# A nanobody against a Sporothrix A/B barrel protein

The binder covers a helical surface and a neighbouring strand on a stress-response A/B barrel domain-containing protein from Sporothrix. All structures and binding effects here come from computation, and only experiments could confirm them.

Target: MTITHVVLLQFKDSADAEGLKAGLEQFLNLTQTCVHPTTQKPYVLSMQGGKDTSIEHFQNGHTHAFVAEFATVEDLEYYVKEDPVHQAFLRDTFPLVEKITTMNFESGKL

Starting nanobody: QVQLQESGGGLVQAGGSLRLSCAASGNTDALRIAGWYRQAPGKEREFVAAIISYGNTVYADSVKGRFTISRDNAKNTVYLQMNSLKPEDTAVYYCASLSNGYWGQGTQVTVSS

The predicted pose of the binder on its target:
């Protein structure tokens, strides 16, 4: 079973829309750019995400959501703790963000 | 609810040091993803440093090597050690709980030349 990693982001209202879009396209591209230190191969199995299109208004201020998949908890731990490409993405993201919510789960484990 | 209280600001000579503190109350997880931001008069708020759940740190290029963010989980407090201060560092510094979307009221840092 894979580990699903969910990230909800609230970007500041004044964030430049074109610059933000370009940065978030890089986030979607992490499936190609994040590589495992021992195999040197991509280990982020998928990344989906985009701008909120909610019509019920229960998004609690979050403007964007992303969903990633990892084969193991160890891969997720490397991603969040060590991966230099992910760390560079965080450095570029923190200037624009006001709130971050994350959740991890394995499908069907209730 | 989360309350954030900054302290440690003040007036300091260029080349000097200050240590800012941000104590959180109400929720022991409030500083799990935490950051320092600053705003100089007439400018937009800018990112300074962040610390995330596993203790990883991220810095703006303008402060890297001079500023250090740290966290004391037992005291539910985040710190910003600011060394080699420059007049350009003059600003109101804000602590943020990014995990909850809460911000402190800010503490003034003034660096004289």
């Amino acid at each position: 079973m894979t580990i699903t990693h969910v990230v909800l982001l609230q970007f500041k209202d004044s964030a430049d829309a074109e610059g933000l879009k370009a940065g978030l396209e890089q986030f979607l591209n992490l499936t190609q750019t994040c590589v495992h230190p021992t195999t040197q191969k991509p280990y982020v199995l998928s990344m989906q995400g985009g701008k909120d299109t909610s019509i019920e208004h229960f998004q609690n201020g979050h403007t964007h959501a992303f969903v990633a998949e990892f084969a193991t908890v160890e891969d997720l731990e490397y991603y969040v703790k060590e991966d230099p490409v992910h760390q560079a993405f965080l450095r570029d993201t923190f200037p624009l963000v006001e709130k971050i919510t994350t959740m991890n789960f394995e499908s069907g484990k209730l | 609810q989360v309350q954030l209280q900054e302290s440690g600001g003040g007036l300091v000579q260029a080349g000097g040091s200050l240590r800012l503190s941000c104590a959180a109350s109400g929720n022991t997880d409030a500083l799990r993803i935490a950051g320092w931001y600053r705003q100089a008069p007439g400018k937009e708020r800018e990112f300074v440093a962040a610390i995330i759940s596993y203790g990883n740190t991220v810095y703006a290029d303008s402060v890297k090597g001079r500023f250090t963010i740290s966290r004391d989980n037992a005291k539910n407090t985040v710190y910003l050690q600011m060394n080699s201060l420059k007049p350009e560092d003059t600003a109101v510094y804000y602590c943020a709980s990014l995990s909850n979307g809460y911000w402190g009221q800010g503490t003034q840092v003034t660096v004289s030349s």

Numbering runs sequentially along each chain, without an antibody scheme. Mutations are always in the binder, and each variant is compared with the working design, the best so far.

## CDR2 against the helical surface

Q: Binder N56 lies against target K81 and hydrogen-bonds to its backbone. What does N56→T do?

A: Predicted affinity is about the same, so N56 stays. Threonine touches target V80 and bonds to that backbone instead, perhaps an even trade. Elsewhere, the salt bridge from binder R45 to target E98 is lost.

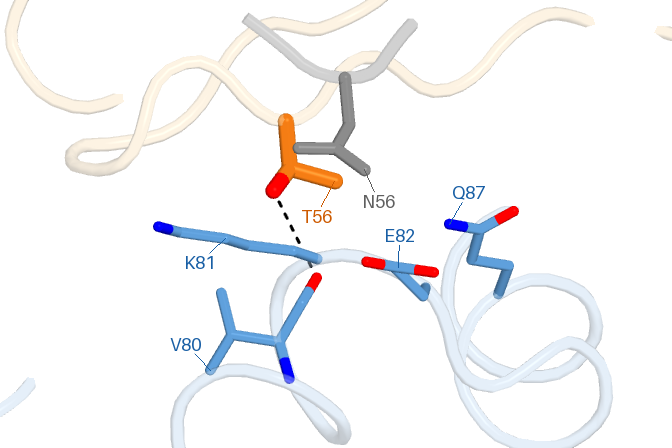
N56→T near target V80, K81, E82 and Q87, with the old side chain gray, the new one orange and target residues blue. These views use one predicted model apiece and draw its polar contacts as dashes; the text goes by what most predictions agree on, which may be fewer bonds.

Q: Binder Y54 rests on target V80 and K81. How does Y54→L fare?

A: The variant is predicted to bind about as tightly and is set aside. Leucine covers the same residues, suggesting that a nonpolar side chain can replace the ring, although binder N56 loses its bond to target K81.

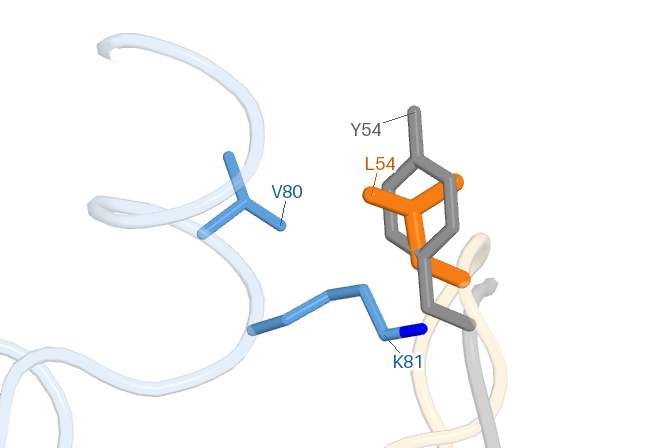
Y54→L beside target V80 and K81.

## CDR3 at the strand, CDR2 at the helix

Q: Binder G101, in CDR3, only grazes target E98 and K99. What follows from G101→E?

A: Predicted affinity falls sharply, and glycine stays. The model finds no reliable placement for this variant. Glycine may be needed for its small size or backbone flexibility, and repulsion from target E98 could add to the cost.

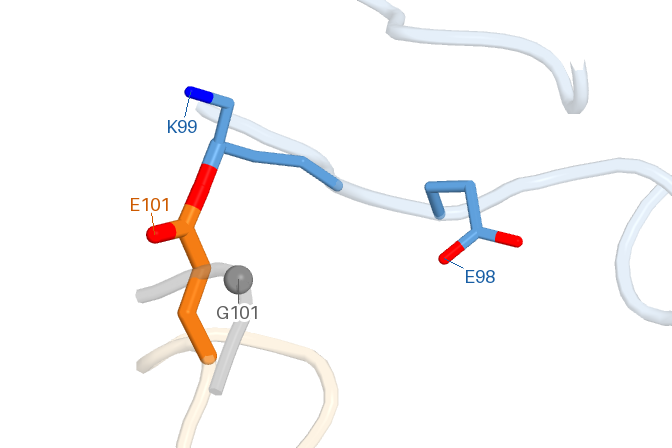
G101→E with target E98 and K99.

Q: Binder V58, in CDR2, meets target L90, R91 and F94. What about V58→F?

A: This variant is predicted to bind much more tightly and becomes the working design. Phenylalanine keeps those contacts and reaches target Q87, which also gains a hydrogen bond from binder N56. The broad ring probably covers this partly hydrophobic surface more fully than valine.

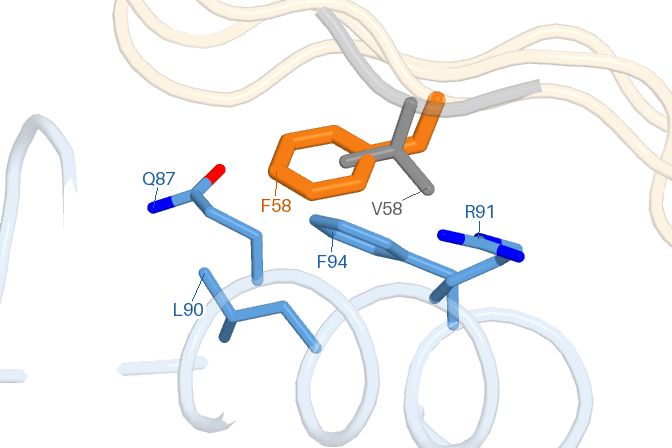
V58→F among target Q87, L90, R91 and F94.

Q: Binder L98, in CDR3, leans on target F94 and E98 and forms a backbone-to-backbone hydrogen bond with target I100. What happens with L98→E?

A: It is predicted to bind far more weakly, so leucine remains. No dependable bound arrangement emerges. The likely problem is a negative charge placed between a hydrophobic ring and the target's own glutamate.

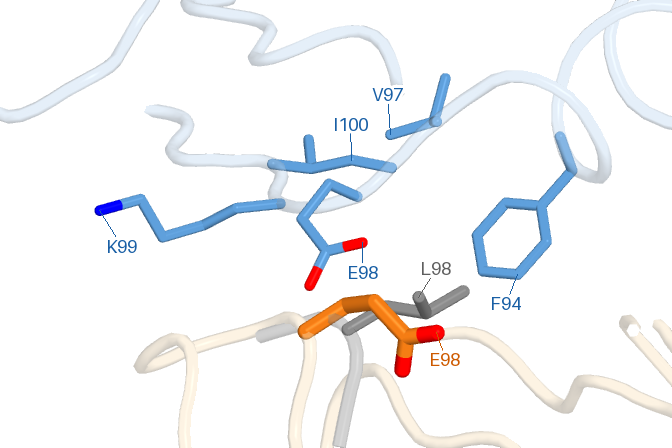
L98→E with target F94, V97, E98, K99 and I100.

## CDR1 and the flanks of CDR2

Q: Binder T28, in CDR1, has no lasting contact with the target. Does T28→P matter?

A: Predicted affinity holds steady, and the mutation is dropped. Proline also stays clear of the target, and the loop apparently tolerates its rigidity.

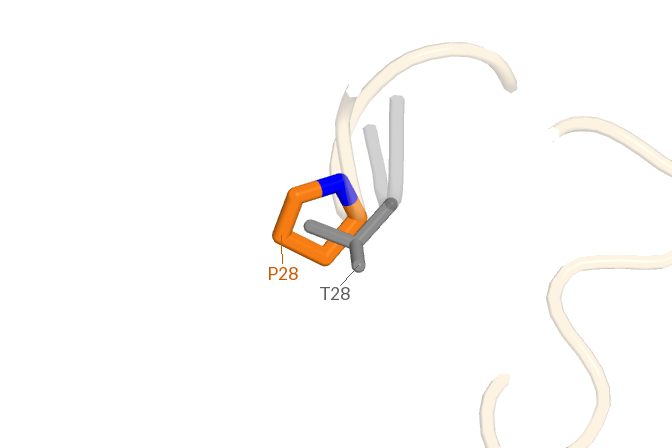
T28→P, with no target residue close enough to draw.

Q: Binder N56 now hydrogen-bonds to both target Q87 and the backbone of target K81. What does N56→T do in this setting?

A: Predicted binding hardly changes, and asparagine stays. Threonine merely brushes those residues, which suggests the hydrogen bonds add little.

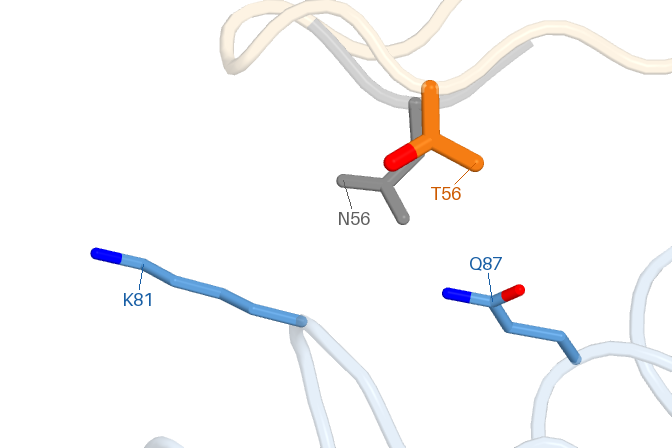
N56→T near target K81 and Q87.

Q: And N56→G, which removes the side chain next to target K81 and Q87 altogether?

A: The variant is predicted to bind about as well and is not kept. Glycine makes no consistent contact. Exposed polar groups can bond to water instead, which may explain why asparagine is dispensable.

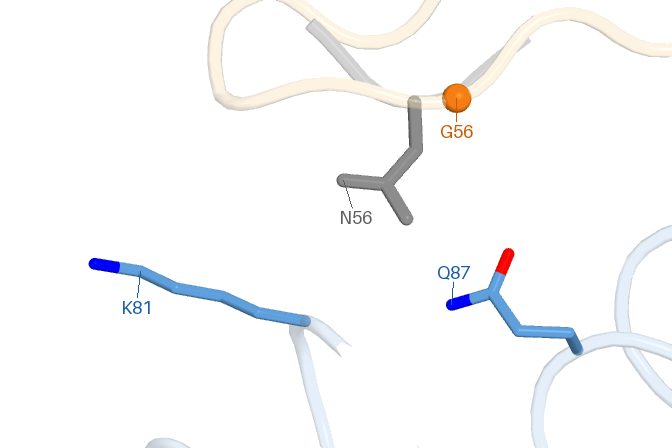
N56→G near target K81 and Q87.

Q: Binder Y59 lightly brushes target R91. What is the effect of Y59→R?

A: Predicted affinity stays level, so tyrosine remains. Arginine has no regular contact with the target, and this position seems peripheral.

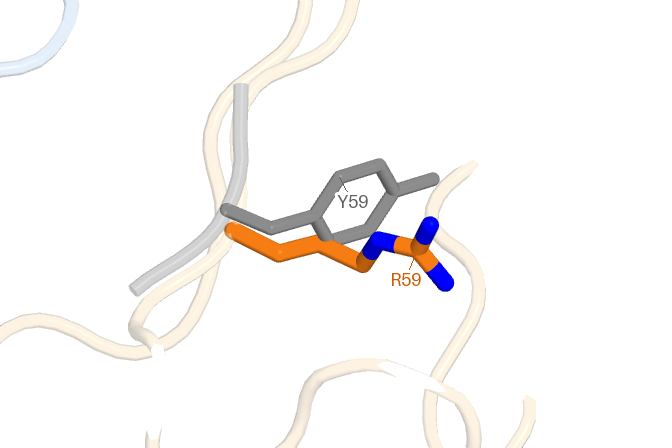
Y59→R, with no target residue within drawing range.

## The strand and target F94

Q: Binder G101 sits just within reach of target E98 and K99. How does G101→Y compare?

A: Predicted affinity drops steeply, and glycine is retained. Tyrosine lies against target K99 and hydrogen-bonds to target T101, so the new contacts do not explain the loss. Taken with the glutamate variant, this suggests that the loop needs glycine's compactness or backbone freedom.

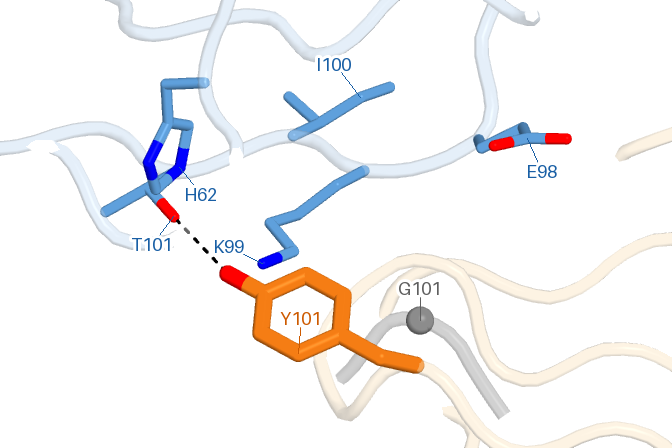
G101→Y with target H62, E98, K99, I100 and T101.

Q: Binder A50, in CDR2, sits against target F94. What does A50→F bring?

A: The variant is predicted to bind much more weakly, and alanine stays. The new ring touches target F94, but binder I33 and F47 lose contact with that residue, and binder Y37 loses its bond to the F94 backbone. Binder Y37 now meets target K12, and binder W103 bonds to target E98. The extra bulk probably pushes F94 out of its pocket on the binder.

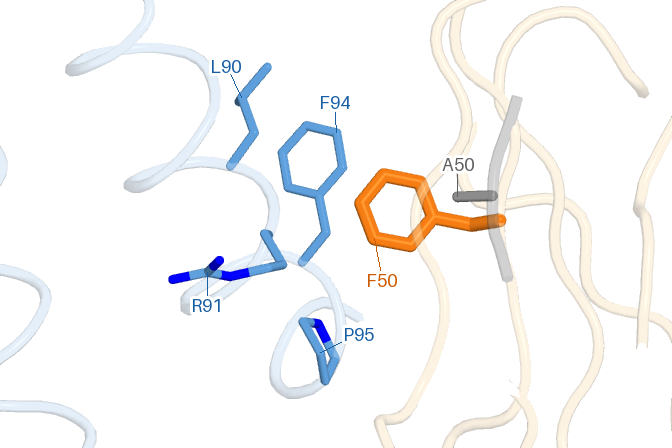
A50→F with target L90, R91, F94 and P95.

Q: Binder S99, in CDR3, makes glancing contact with target K99 and I100. What comes of S99→N?

A: Predicted affinity rises, and N99 joins F58 in the working design. Asparagine only skims target I100, so contacts do not account for the gain. An effect on loop shape is possible.

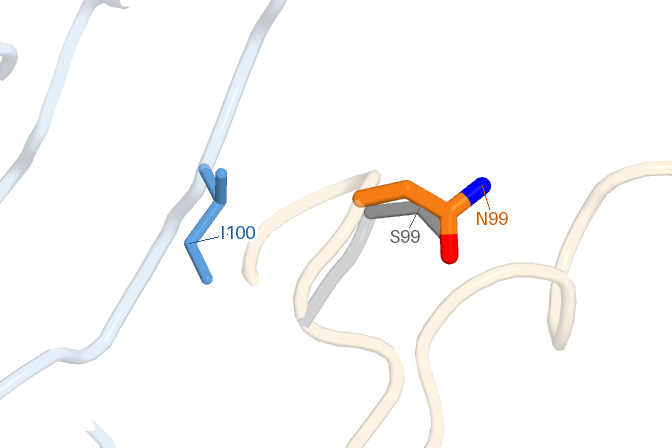
S99→N beside target I100.

## The helical surface and the edge of CDR3

Q: Binder F58 covers target Q87, L90, R91 and F94. What does F58→Y change?

A: Predicted affinity is essentially unchanged, and phenylalanine stays. Tyrosine keeps these contacts and adds a hydrogen bond to target Q87. The ring that both share seems to be what counts.

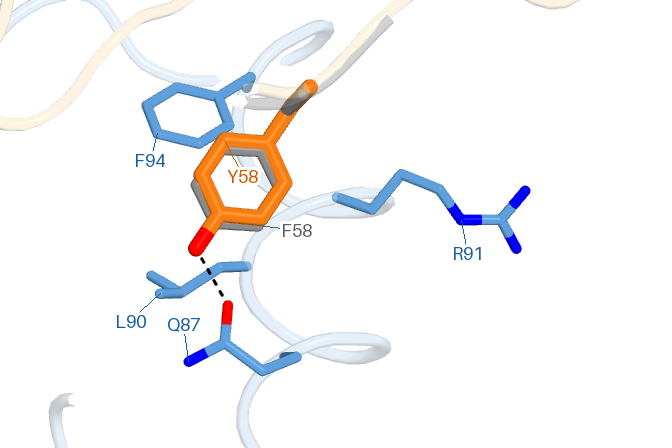
F58→Y among target Q87, L90, R91 and F94.

Q: Binder Y54 still lies over target V80 and K81. What about Y54→W?

A: This variant is predicted to bind more tightly and becomes the working design. Tryptophan touches the same residues, while binder I52 loses contact with target F94. The larger ring system may bury more of the valine and of the lysine's hydrocarbon stem.

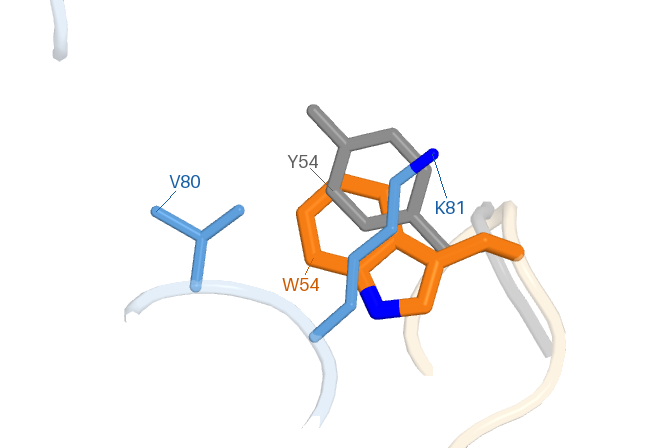
Y54→W beside target V80 and K81.

Q: With binder W54 against target V80 and K81, how does W54→I perform?

A: Predicted affinity falls, so tryptophan stays. Isoleucine reaches both residues but probably covers less of them. This fits leucine's earlier result of only matching tyrosine.

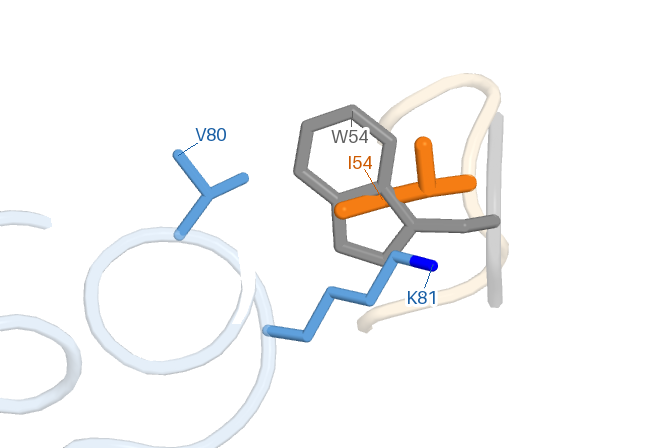
W54→I beside target V80 and K81.

Q: What if W54→S replaces the ring over target V80 and K81?

A: The variant is predicted to bind far more weakly and is discarded. Serine leaves target V80 and scarcely reaches K81, although binder I52 regains target F94. A small polar side chain likely leaves this patch uncovered.

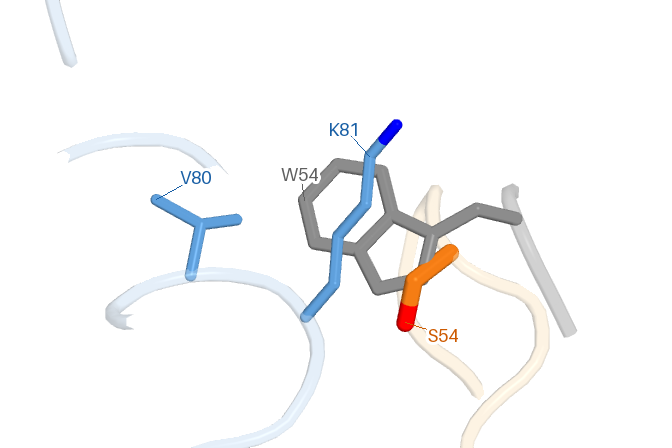
W54→S beside target V80 and K81.

Q: Binder N99 is in faint contact with target I100. What does N99→D do?

A: Predicted affinity barely moves, and asparagine stays. Aspartate touches target I100 just as lightly. Their shared shape may matter more than charge here.

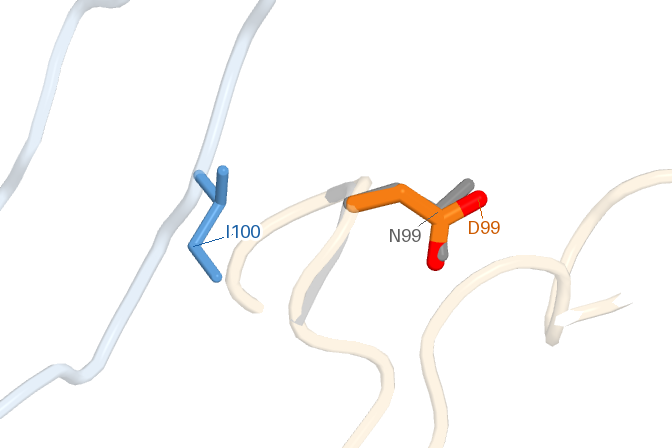
N99→D beside target I100.

## What this target wants

The best design carries Y54→W, V58→F and S99→N. It is predicted to bind much more tightly than the start, with a confidently modelled interface.

Final nanobody: QVQLQESGGGLVQAGGSLRLSCAASGNTDALRIAGWYRQAPGKEREFVAAIISWGNTFYADSVKGRFTISRDNAKNTVYLQMNSLKPEDTAVYYCASLNNGYWGQGTQVTVSS

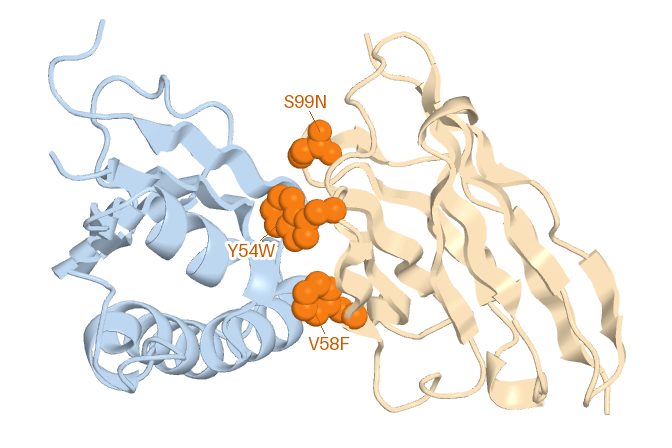
The whole final complex, with the target pale blue, the binder pale orange and side chains that differ from the start as orange spheres.

The predictions favor a hydrophobic cradle for target F94, built from binder I33, F47, A50, F58 and L98, with binder Y37 bonding to the F94 backbone. At the strand, binder L98 pairs with the backbone of target I100, while binder R45 forms a salt bridge with target E98 and binder W103 rests against it. Binder positions 33, 37, 45, 47 and 103 were not varied, so their roles rest on the modelled structure alone.

On the helical surface, the predictions favor an aromatic ring at binder position 58, either phenylalanine or tyrosine, and a large nonpolar face at 54, where tryptophan does best. In CDR3 they favor asparagine or aspartate at 99 and glycine at 101. Binder positions 28, 56 and 59 tolerate the substitutions tried, and an added hydrogen bond alone does not ensure higher predicted affinity.

The changes to avoid in the binder are bulk at 50, a small polar residue at 54, a negative charge at 98, and a large or acidic side chain at 101.